Researcher: The target is a head decoration protein from Pseudomonadota, possibly just one domain of it, and the binder is a three-helix minibinder.

Target sequence: MTVLTQPPGMGDVLKYELNPNFTRESVTLLAGAAYPVGAVLGRITASGKYKLATSGGTDGAQTAAAVLLYAVDATAADASALVVTRGPAIVSKAALVFDATVDDPAKTVTKHGQLTALGIIPRDTA

Starting binder: SRAERRKLQEEWVEEVMKDPAIRETNKKRLREMLAAFLKQGKGNEENIEEVRMMLEMFDRYERENQ

Predicted starting complex, target first:
């Protein structure tokens, strides 16, 4: 059995992107959580800050808007993050990490559709 | 490799083609990227080639599926 001794890296989530100058943005993550690589994020309309995209709610973050490329610890304070916000890009479905409210397959499919609308295509294989 | 990258680009185009609204949004975005690369000039030759190729893939797919 292989023991995973390294945390997931960007290459585990981002399989293709045309040009990072056009697909990536620097954003602010809302304090109160540690965000792992592959976190599916939504944008809070009122503040412009990002948090884990929820299933349900009305603050704007209920719609997936980005995928996190590097782990960020925002437990104590807001933190800057590099995210993919638009395509052309392909991400690994298996490497995506969701908020606790995204807790069944239908909700996950909804998030995949929201990412697809941005041109960020979730991919089943490798 | 260039061949592996091209396969991923084609896969992306094929998925985006499935929904007309997503297709048109992304084609528009690609055209805007192309214009930006051309305006910047030197150093963007590979980026220009890739975007033109992806736009050509959309055109080919549309012809073959019309």
């Amino acid at each position: 059995m292989t023991v995973l001794t390294q945390p997931p890296g960007m290459g585990d989530v981002l399989k293709y992107e045309l040009n990072p100058n056009f697909t990536r943005e620097s954003v602010t993550l809302l304090a109160g959580a540690a965000y792992p690589v592959g976190a599916v994020l939504g944008r809070i309309t009122a503040s412009g800050k990002y948090k884990l995209a929820t299933s349900g709610g009305t603050d704007g973050a209920q719609t997936a808007a980005a995928v996190l490329l590097y782990a960020v610890d925002a437990t104590a304070a807001d933190a800057s993050a590099l995210v993919v916000t638009r395509g052309p890009a392909i991400v690994s479905k298996a490497a995506l990490v969701f908020d606790a409210t995204v807790d069944d397959p239908a909700k996950t499919v909804t998030k995949h559709g929201q990412l697809t609308a941005l041109g960020i295509i979730p991919r089943d294989t490798a | 490799s260039r061949a592996e990258r091209r396969k991923l680009q084609e896969e992306w185009v094929e998925e985006v083609m499935k929904d007309p609204a997503i297709r048109e949004t992304n084609k528009k975005r690609l055209r805007e990227m192309l214009a930006a690369f051309l305006k910047q000039g030197k150093g963007n030759e590979e980026n220009i080639e890739e975007v033109r190729m992806m736009l050509e893939m959309f055109d080919r797919y549309e012809r073959e599926n019309q």

Where does the binder sit?

Modeller: Across the target's stretch from Tyr16 to Phe22, the loop and strand from Arg86 to Ile90, and the segment from Thr116 to Arg123. Every structure and outcome here comes from prediction, with no experiment behind it.

Researcher: The first trial puts phenylalanine in place of Gln9, on binder helix 1. What happens?

Modeller: The modelled interface improves, making this the current lead. The ring still rests against target Tyr16 but cannot hydrogen-bond to it as glutamine did. Binder Glu50 takes over that role, and binder Asn47 gains a bond to the target's Leu18 backbone. Removing glutamine may free Tyr16 for a better partner.

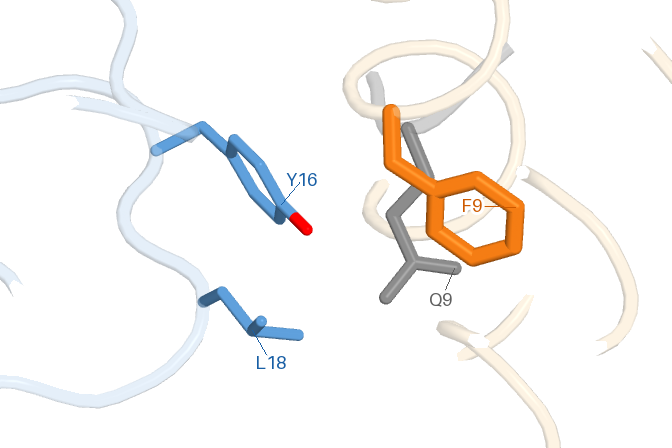
Phenylalanine (orange) in place of Gln9 (gray), with target Tyr16 and Leu18 (blue). These views use one predicted model apiece and draw its polar contacts as dashes; the discussion ignores those that don't recur across predictions.

Researcher: And tyrosine in place of Met33, on helix 2?

Modeller: Predicted binding is improved, and the mutation is carried forward. Tyrosine keeps methionine's contacts with target Phe22 and Pro88, reaches Leu18, and hydrogen-bonds to the Gly87 backbone. A ring tipped with a hydroxyl seems to suit this hydrophobic patch with its accessible backbone.

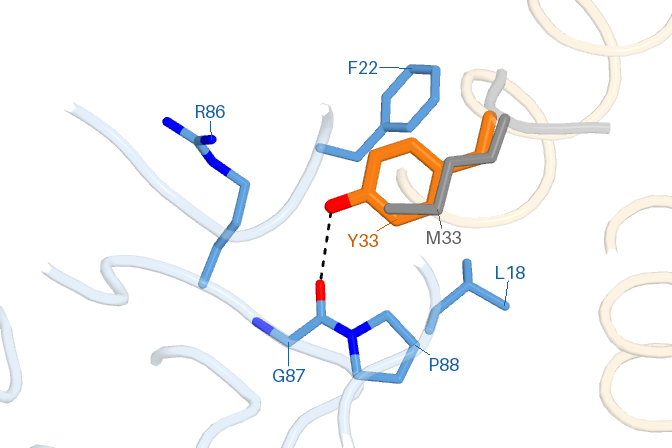
Tyrosine in place of Met33, with target Leu18, Phe22, Arg86, Gly87 and Pro88.

Researcher: What about aspartate in place of Glu50 and threonine in place of Val51, on helix 3?

Modeller: The pair is strongly disfavored by the calculation and is dropped. Both positions largely lose touch with target Leu18, and the shorter acid no longer bonds to Tyr16. Binder Arg5 also loses its bond to the target's Glu17 backbone. Reach may matter, but this trial cannot separate the mutations.

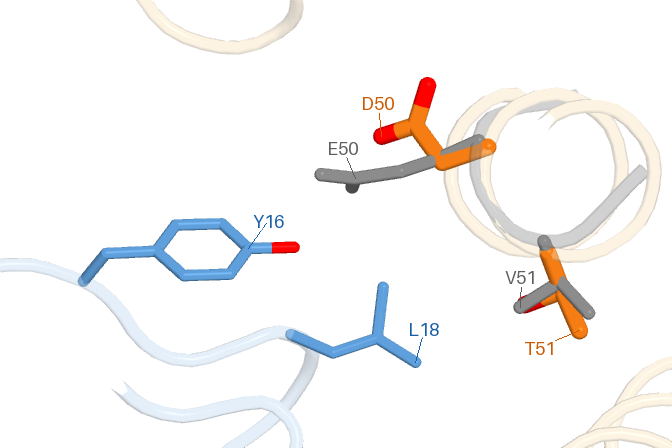
Aspartate in place of Glu50 and threonine in place of Val51, with target Tyr16 and Leu18.

Researcher: Phenylalanine in place of Arg5 on helix 1, with tyrosine in place of Asn26 on helix 2?

Modeller: The modelled interface deteriorates, so the current lead stands. Arginine lay against target Tyr16 and bonded to the Glu17 and Leu18 backbone, whereas phenylalanine only grazes Tyr16. Tyrosine adds bonds to the target's Gly87 and Leu118 backbone, where asparagine merely brushed Gly119. However, binder Arg29 and Glu50 lose hydrogen bonds, and Val16 leaves target Ile121. The losses apparently outweigh the gains.

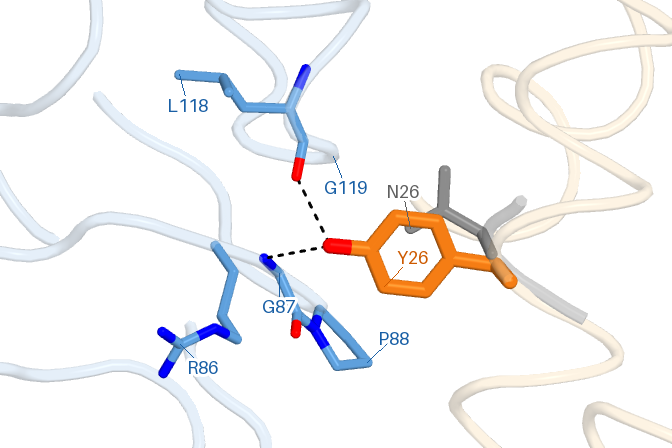
Tyrosine in place of Asn26, with target Arg86, Gly87, Pro88, Leu118 and Gly119.

Researcher: How about valine in place of Trp12 on helix 1, and phenylalanine in place of Met54 on helix 3?

Modeller: They are predicted to destabilize the complex severely and are discarded. The variant has no reliable placement, so its contacts are unknown. Tryptophan covered target Pro88, Ala89, Ile90 and Ile121 and bonded to the Gly119 backbone, while methionine made only light contact. Valine probably cannot fill that space, though the added bulk at 54 could also contribute.

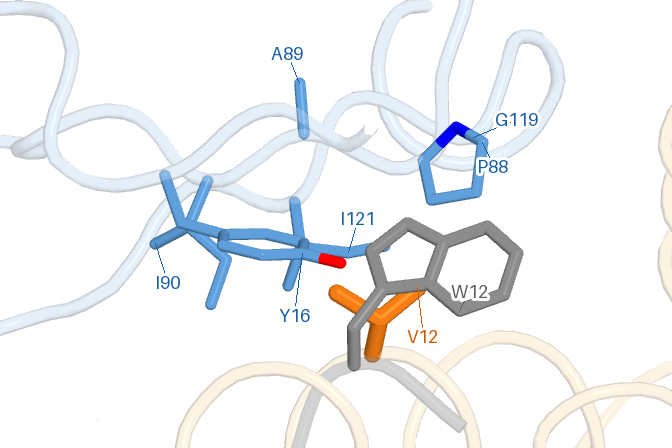
Valine in place of Trp12, with target Tyr16, Pro88, Ala89, Ile90, Gly119 and Ile121.

Researcher: Glutamate in place of Arg29 on helix 2, together with valine in place of Met54?

Modeller: This is expected to reduce affinity greatly and is not kept. Again the arrangement is too uncertain to read. An acid might seem a good match for target Arg86, but the binder's arginine lay against that residue and bonded to the target's Leu118 backbone. Losing those contacts could be responsible, as could replacing methionine.

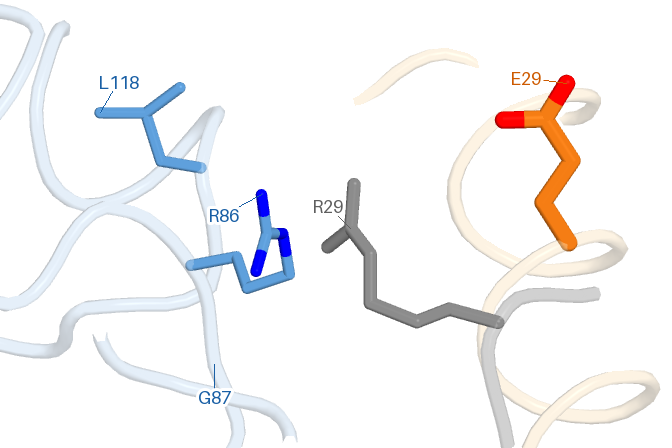
Glutamate in place of Arg29, laid onto the earlier design's pose, with target Arg86, Gly87 and Leu118.

Researcher: What does tryptophan in place of Phe9 do?

Modeller: Predicted binding is reduced, so phenylalanine stays. The larger ring extends beyond target Tyr16 to Glu17, Leu18 and Pro88, but binder Glu50 loses its bond to Tyr16. The extra bulk may disturb a polar contact worth more than the added packing.

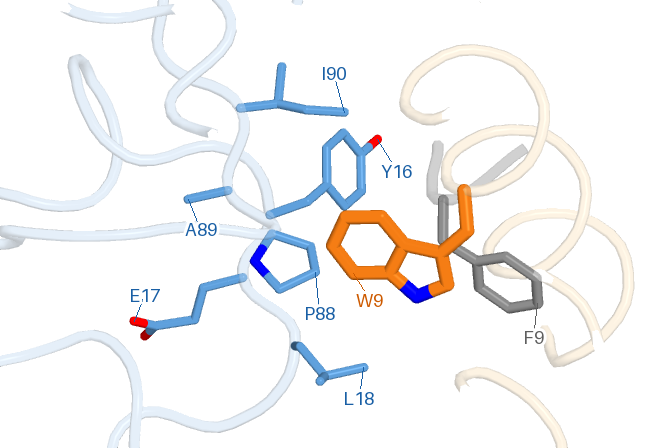
Tryptophan in place of Phe9, with target Tyr16, Glu17, Leu18, Pro88, Ala89 and Ile90.

Researcher: And lysine in place of Arg5?

Modeller: The modelled interface deteriorates sharply, and arginine is retained. Lysine keeps the charge and the contact with target Tyr16, but loses the bonds to the Glu17 and Leu18 backbone. This suggests the position needs arginine's branched guanidinium group, which can donate hydrogen bonds in several directions.

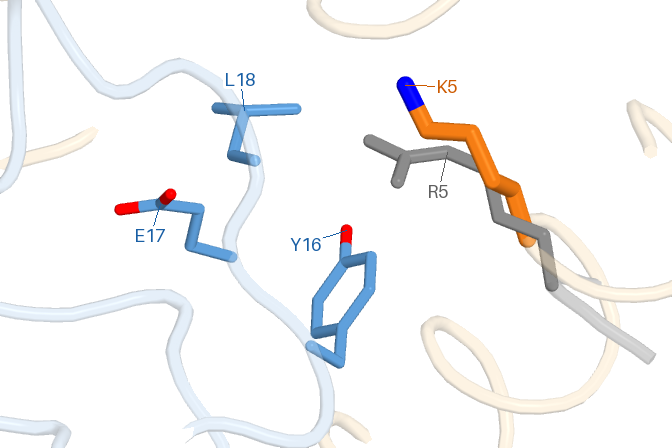
Lysine in place of Arg5, with target Tyr16, Glu17 and Leu18.

Researcher: Phenylalanine in place of Leu30, on helix 2?

Modeller: The calculation heavily disfavors it, so leucine remains. Either side chain touches target Pro88, but now binder Tyr33 loses both Pro88 and its Gly87 bond, and binder Arg29 leaves Arg86. New contacts from binder Asn26 to Gly119 and Met54 to Leu18 do not compensate. The ring probably crowds its neighbors.

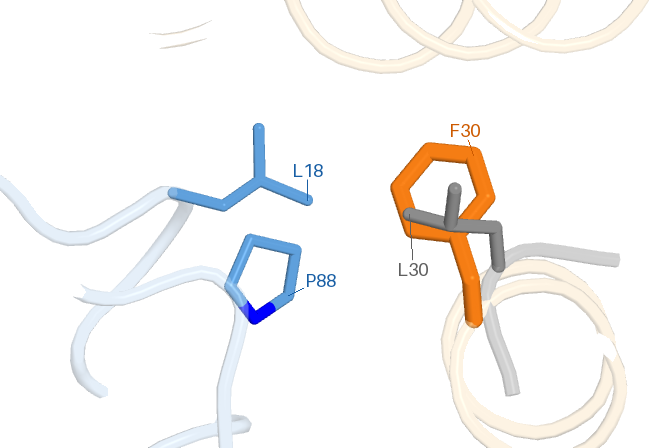
Phenylalanine in place of Leu30, with target Leu18 and Pro88.

Researcher: On the same helix, lysine in place of Thr25 and glutamine in place of Asn26?

Modeller: The pair is expected to enhance affinity, and both mutations join the current lead. Position 25 has no lasting target contact before or after. Glutamine, one carbon longer than asparagine, settles against target Gly119 and bonds to the Leu118 backbone. That reach is a plausible explanation, although neither mutation is tested alone.

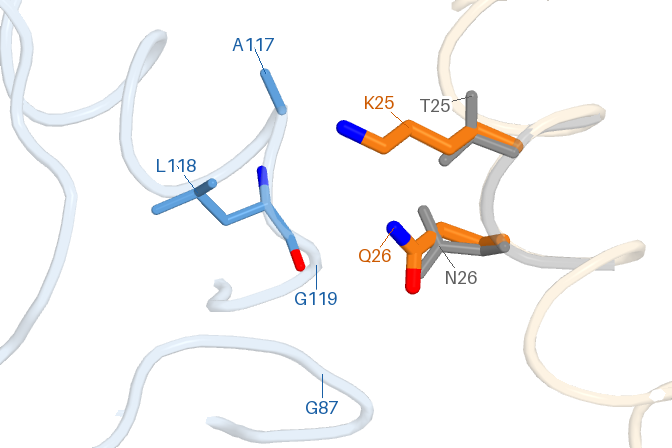
Lysine in place of Thr25 and glutamine in place of Asn26, with target Gly87, Ala117, Leu118 and Gly119.

Researcher: What about lysine in place of Arg31, also on helix 2?

Modeller: Predicted binding is essentially unchanged, and the current lead stands. Neither side chain holds a target contact, and new packing between binder Glu50 and target Tyr16 brings no clear benefit.

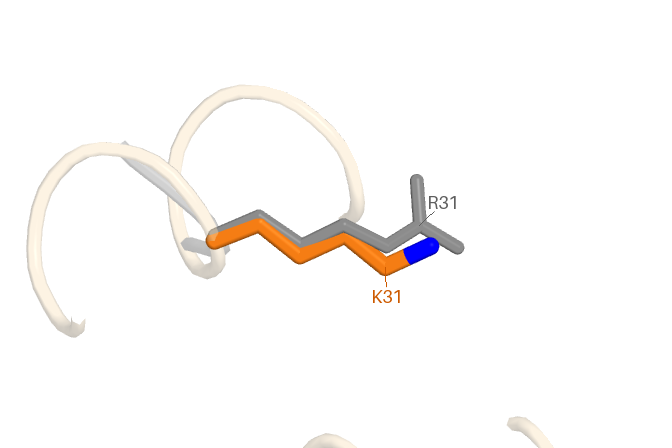
Lysine in place of Arg31, with no target residue close enough to draw.

Researcher: Methionine in place of Phe37, further along that helix?

Modeller: The modelled interface is about as good, and phenylalanine stays. The ring touched target Leu18, Asn19 and Phe22. Methionine keeps only Phe22, which binder Ala36 stops touching. These contacts appear to have some slack.

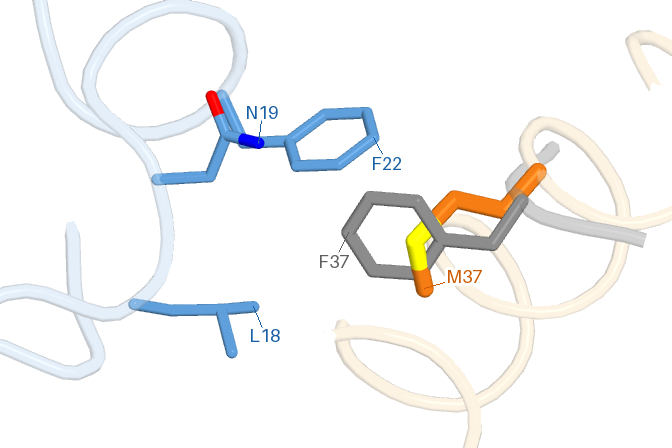
Methionine in place of Phe37, with target Leu18, Asn19 and Phe22.

Researcher: Isoleucine in place of Arg5, with valine in place of Gln26?

Modeller: Predicted binding is greatly reduced, and neither is kept. These nonpolar side chains cannot bond to the target backbone at Glu17, Leu18 or Leu118, and only skim the surface. The binder shifts, with its Lys25 replacing Ile22 against target Ala117 and its Arg29 moving from Arg86 to Leu118. Given the lysine result, losing Arg5 might be enough to explain this.

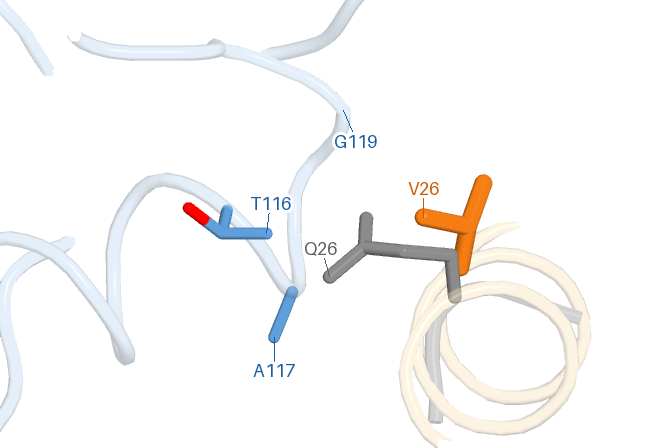
Valine in place of Gln26, with the old binder laid onto the new pose, beside target Thr116, Ala117 and Gly119.

Researcher: Alanine in place of Phe9, with threonine in place of Val51?

Modeller: The calculation has no real preference, so the current lead stays. Alanine still touches target Tyr16, while threonine largely loses Leu18. Binder Glu50 and Met54 add packing on Tyr16 and Leu18, respectively, perhaps compensating. A ring at 9 thus seems dispensable. Tolerance of threonine here also points toward aspartate as the earlier problem, though the backgrounds differ.

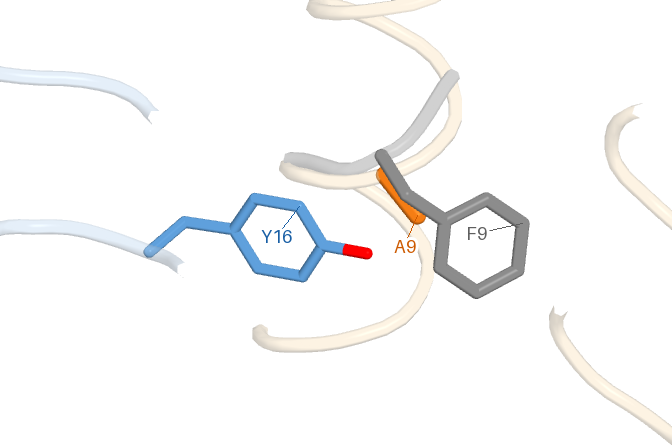
Alanine in place of Phe9, with target Tyr16.

Researcher: Arginine in place of Glu32, on helix 2?

Modeller: Predicted binding stays about level, and the mutation is not adopted. Neither residue consistently touches the target, which probably explains why reversing the charge matters so little.

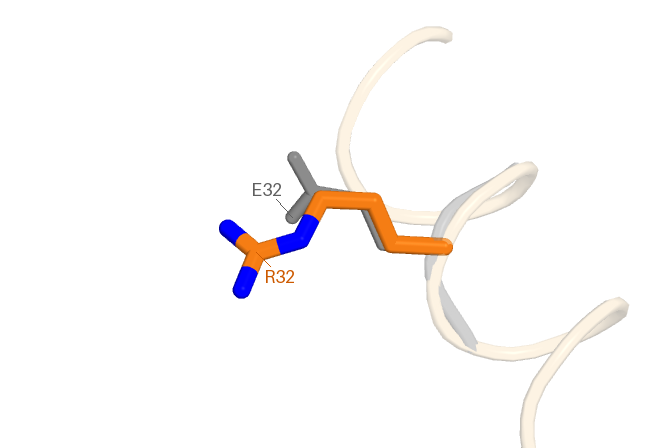
Arginine in place of Glu32, with no target residue close enough to draw.

Researcher: Alanine in place of Glu56 and lysine in place of Arg60, on helix 3?

Modeller: The modelled interface is much the same, and the current lead is retained. Both positions lack stable target contacts before and after.

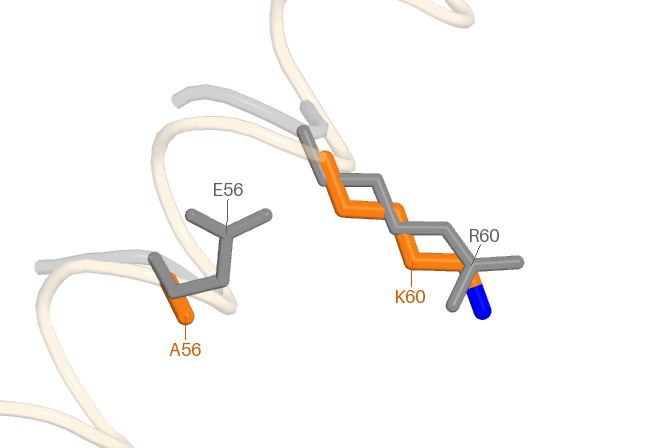
Alanine in place of Glu56 and lysine in place of Arg60, with no target residue close enough to draw.

Researcher: Which design is best overall?

Modeller: The one carrying Phe9, Lys25, Gln26 and Tyr33. Its interface is confidently modelled, and its predicted binding is greatly improved over the start.

Final binder: SRAERRKLFEEWVEEVMKDPAIREKQKKRLREYLAAFLKQGKGNEENIEEVRMMLEMFDRYERENQ

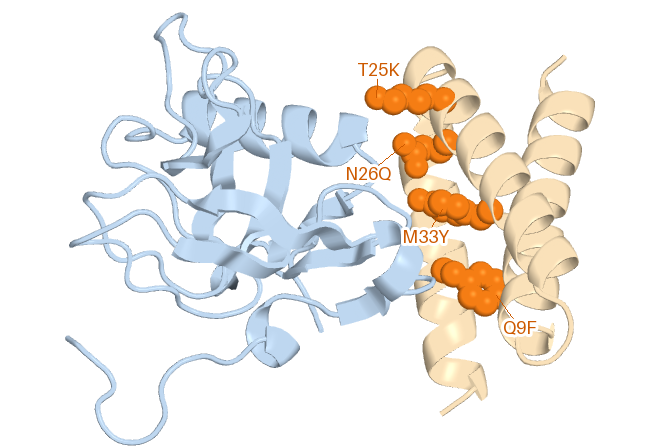
The final complex, with the target pale blue, the binder pale orange and side chains differing from the start as orange spheres.

Researcher: So what does this target want from a binder?

Modeller: The predictions favor hydrophobic cover around target Pro88, combined with hydrogen bonds to exposed backbone. On the binder, that means arginine at 5 for Glu17 and Leu18, tyrosine at 33 for Gly87, and leucine at 30 against Pro88. Tryptophan at 12, glutamine at 26 and glutamate at 50 also look valuable, though they change only in paired mutations. Position 9 seems to suit a nonpolar residue that leaves target Tyr16 available to binder Glu50.

The predictions disfavor lysine at 5, tryptophan at 9 and phenylalanine at 30, and suggest caution in replacing Arg29 or Met54. Binder positions 31, 32, 37, 56 and 60 tolerate the changes tried. Extra contact is not favored when it costs the existing hydrogen bonds.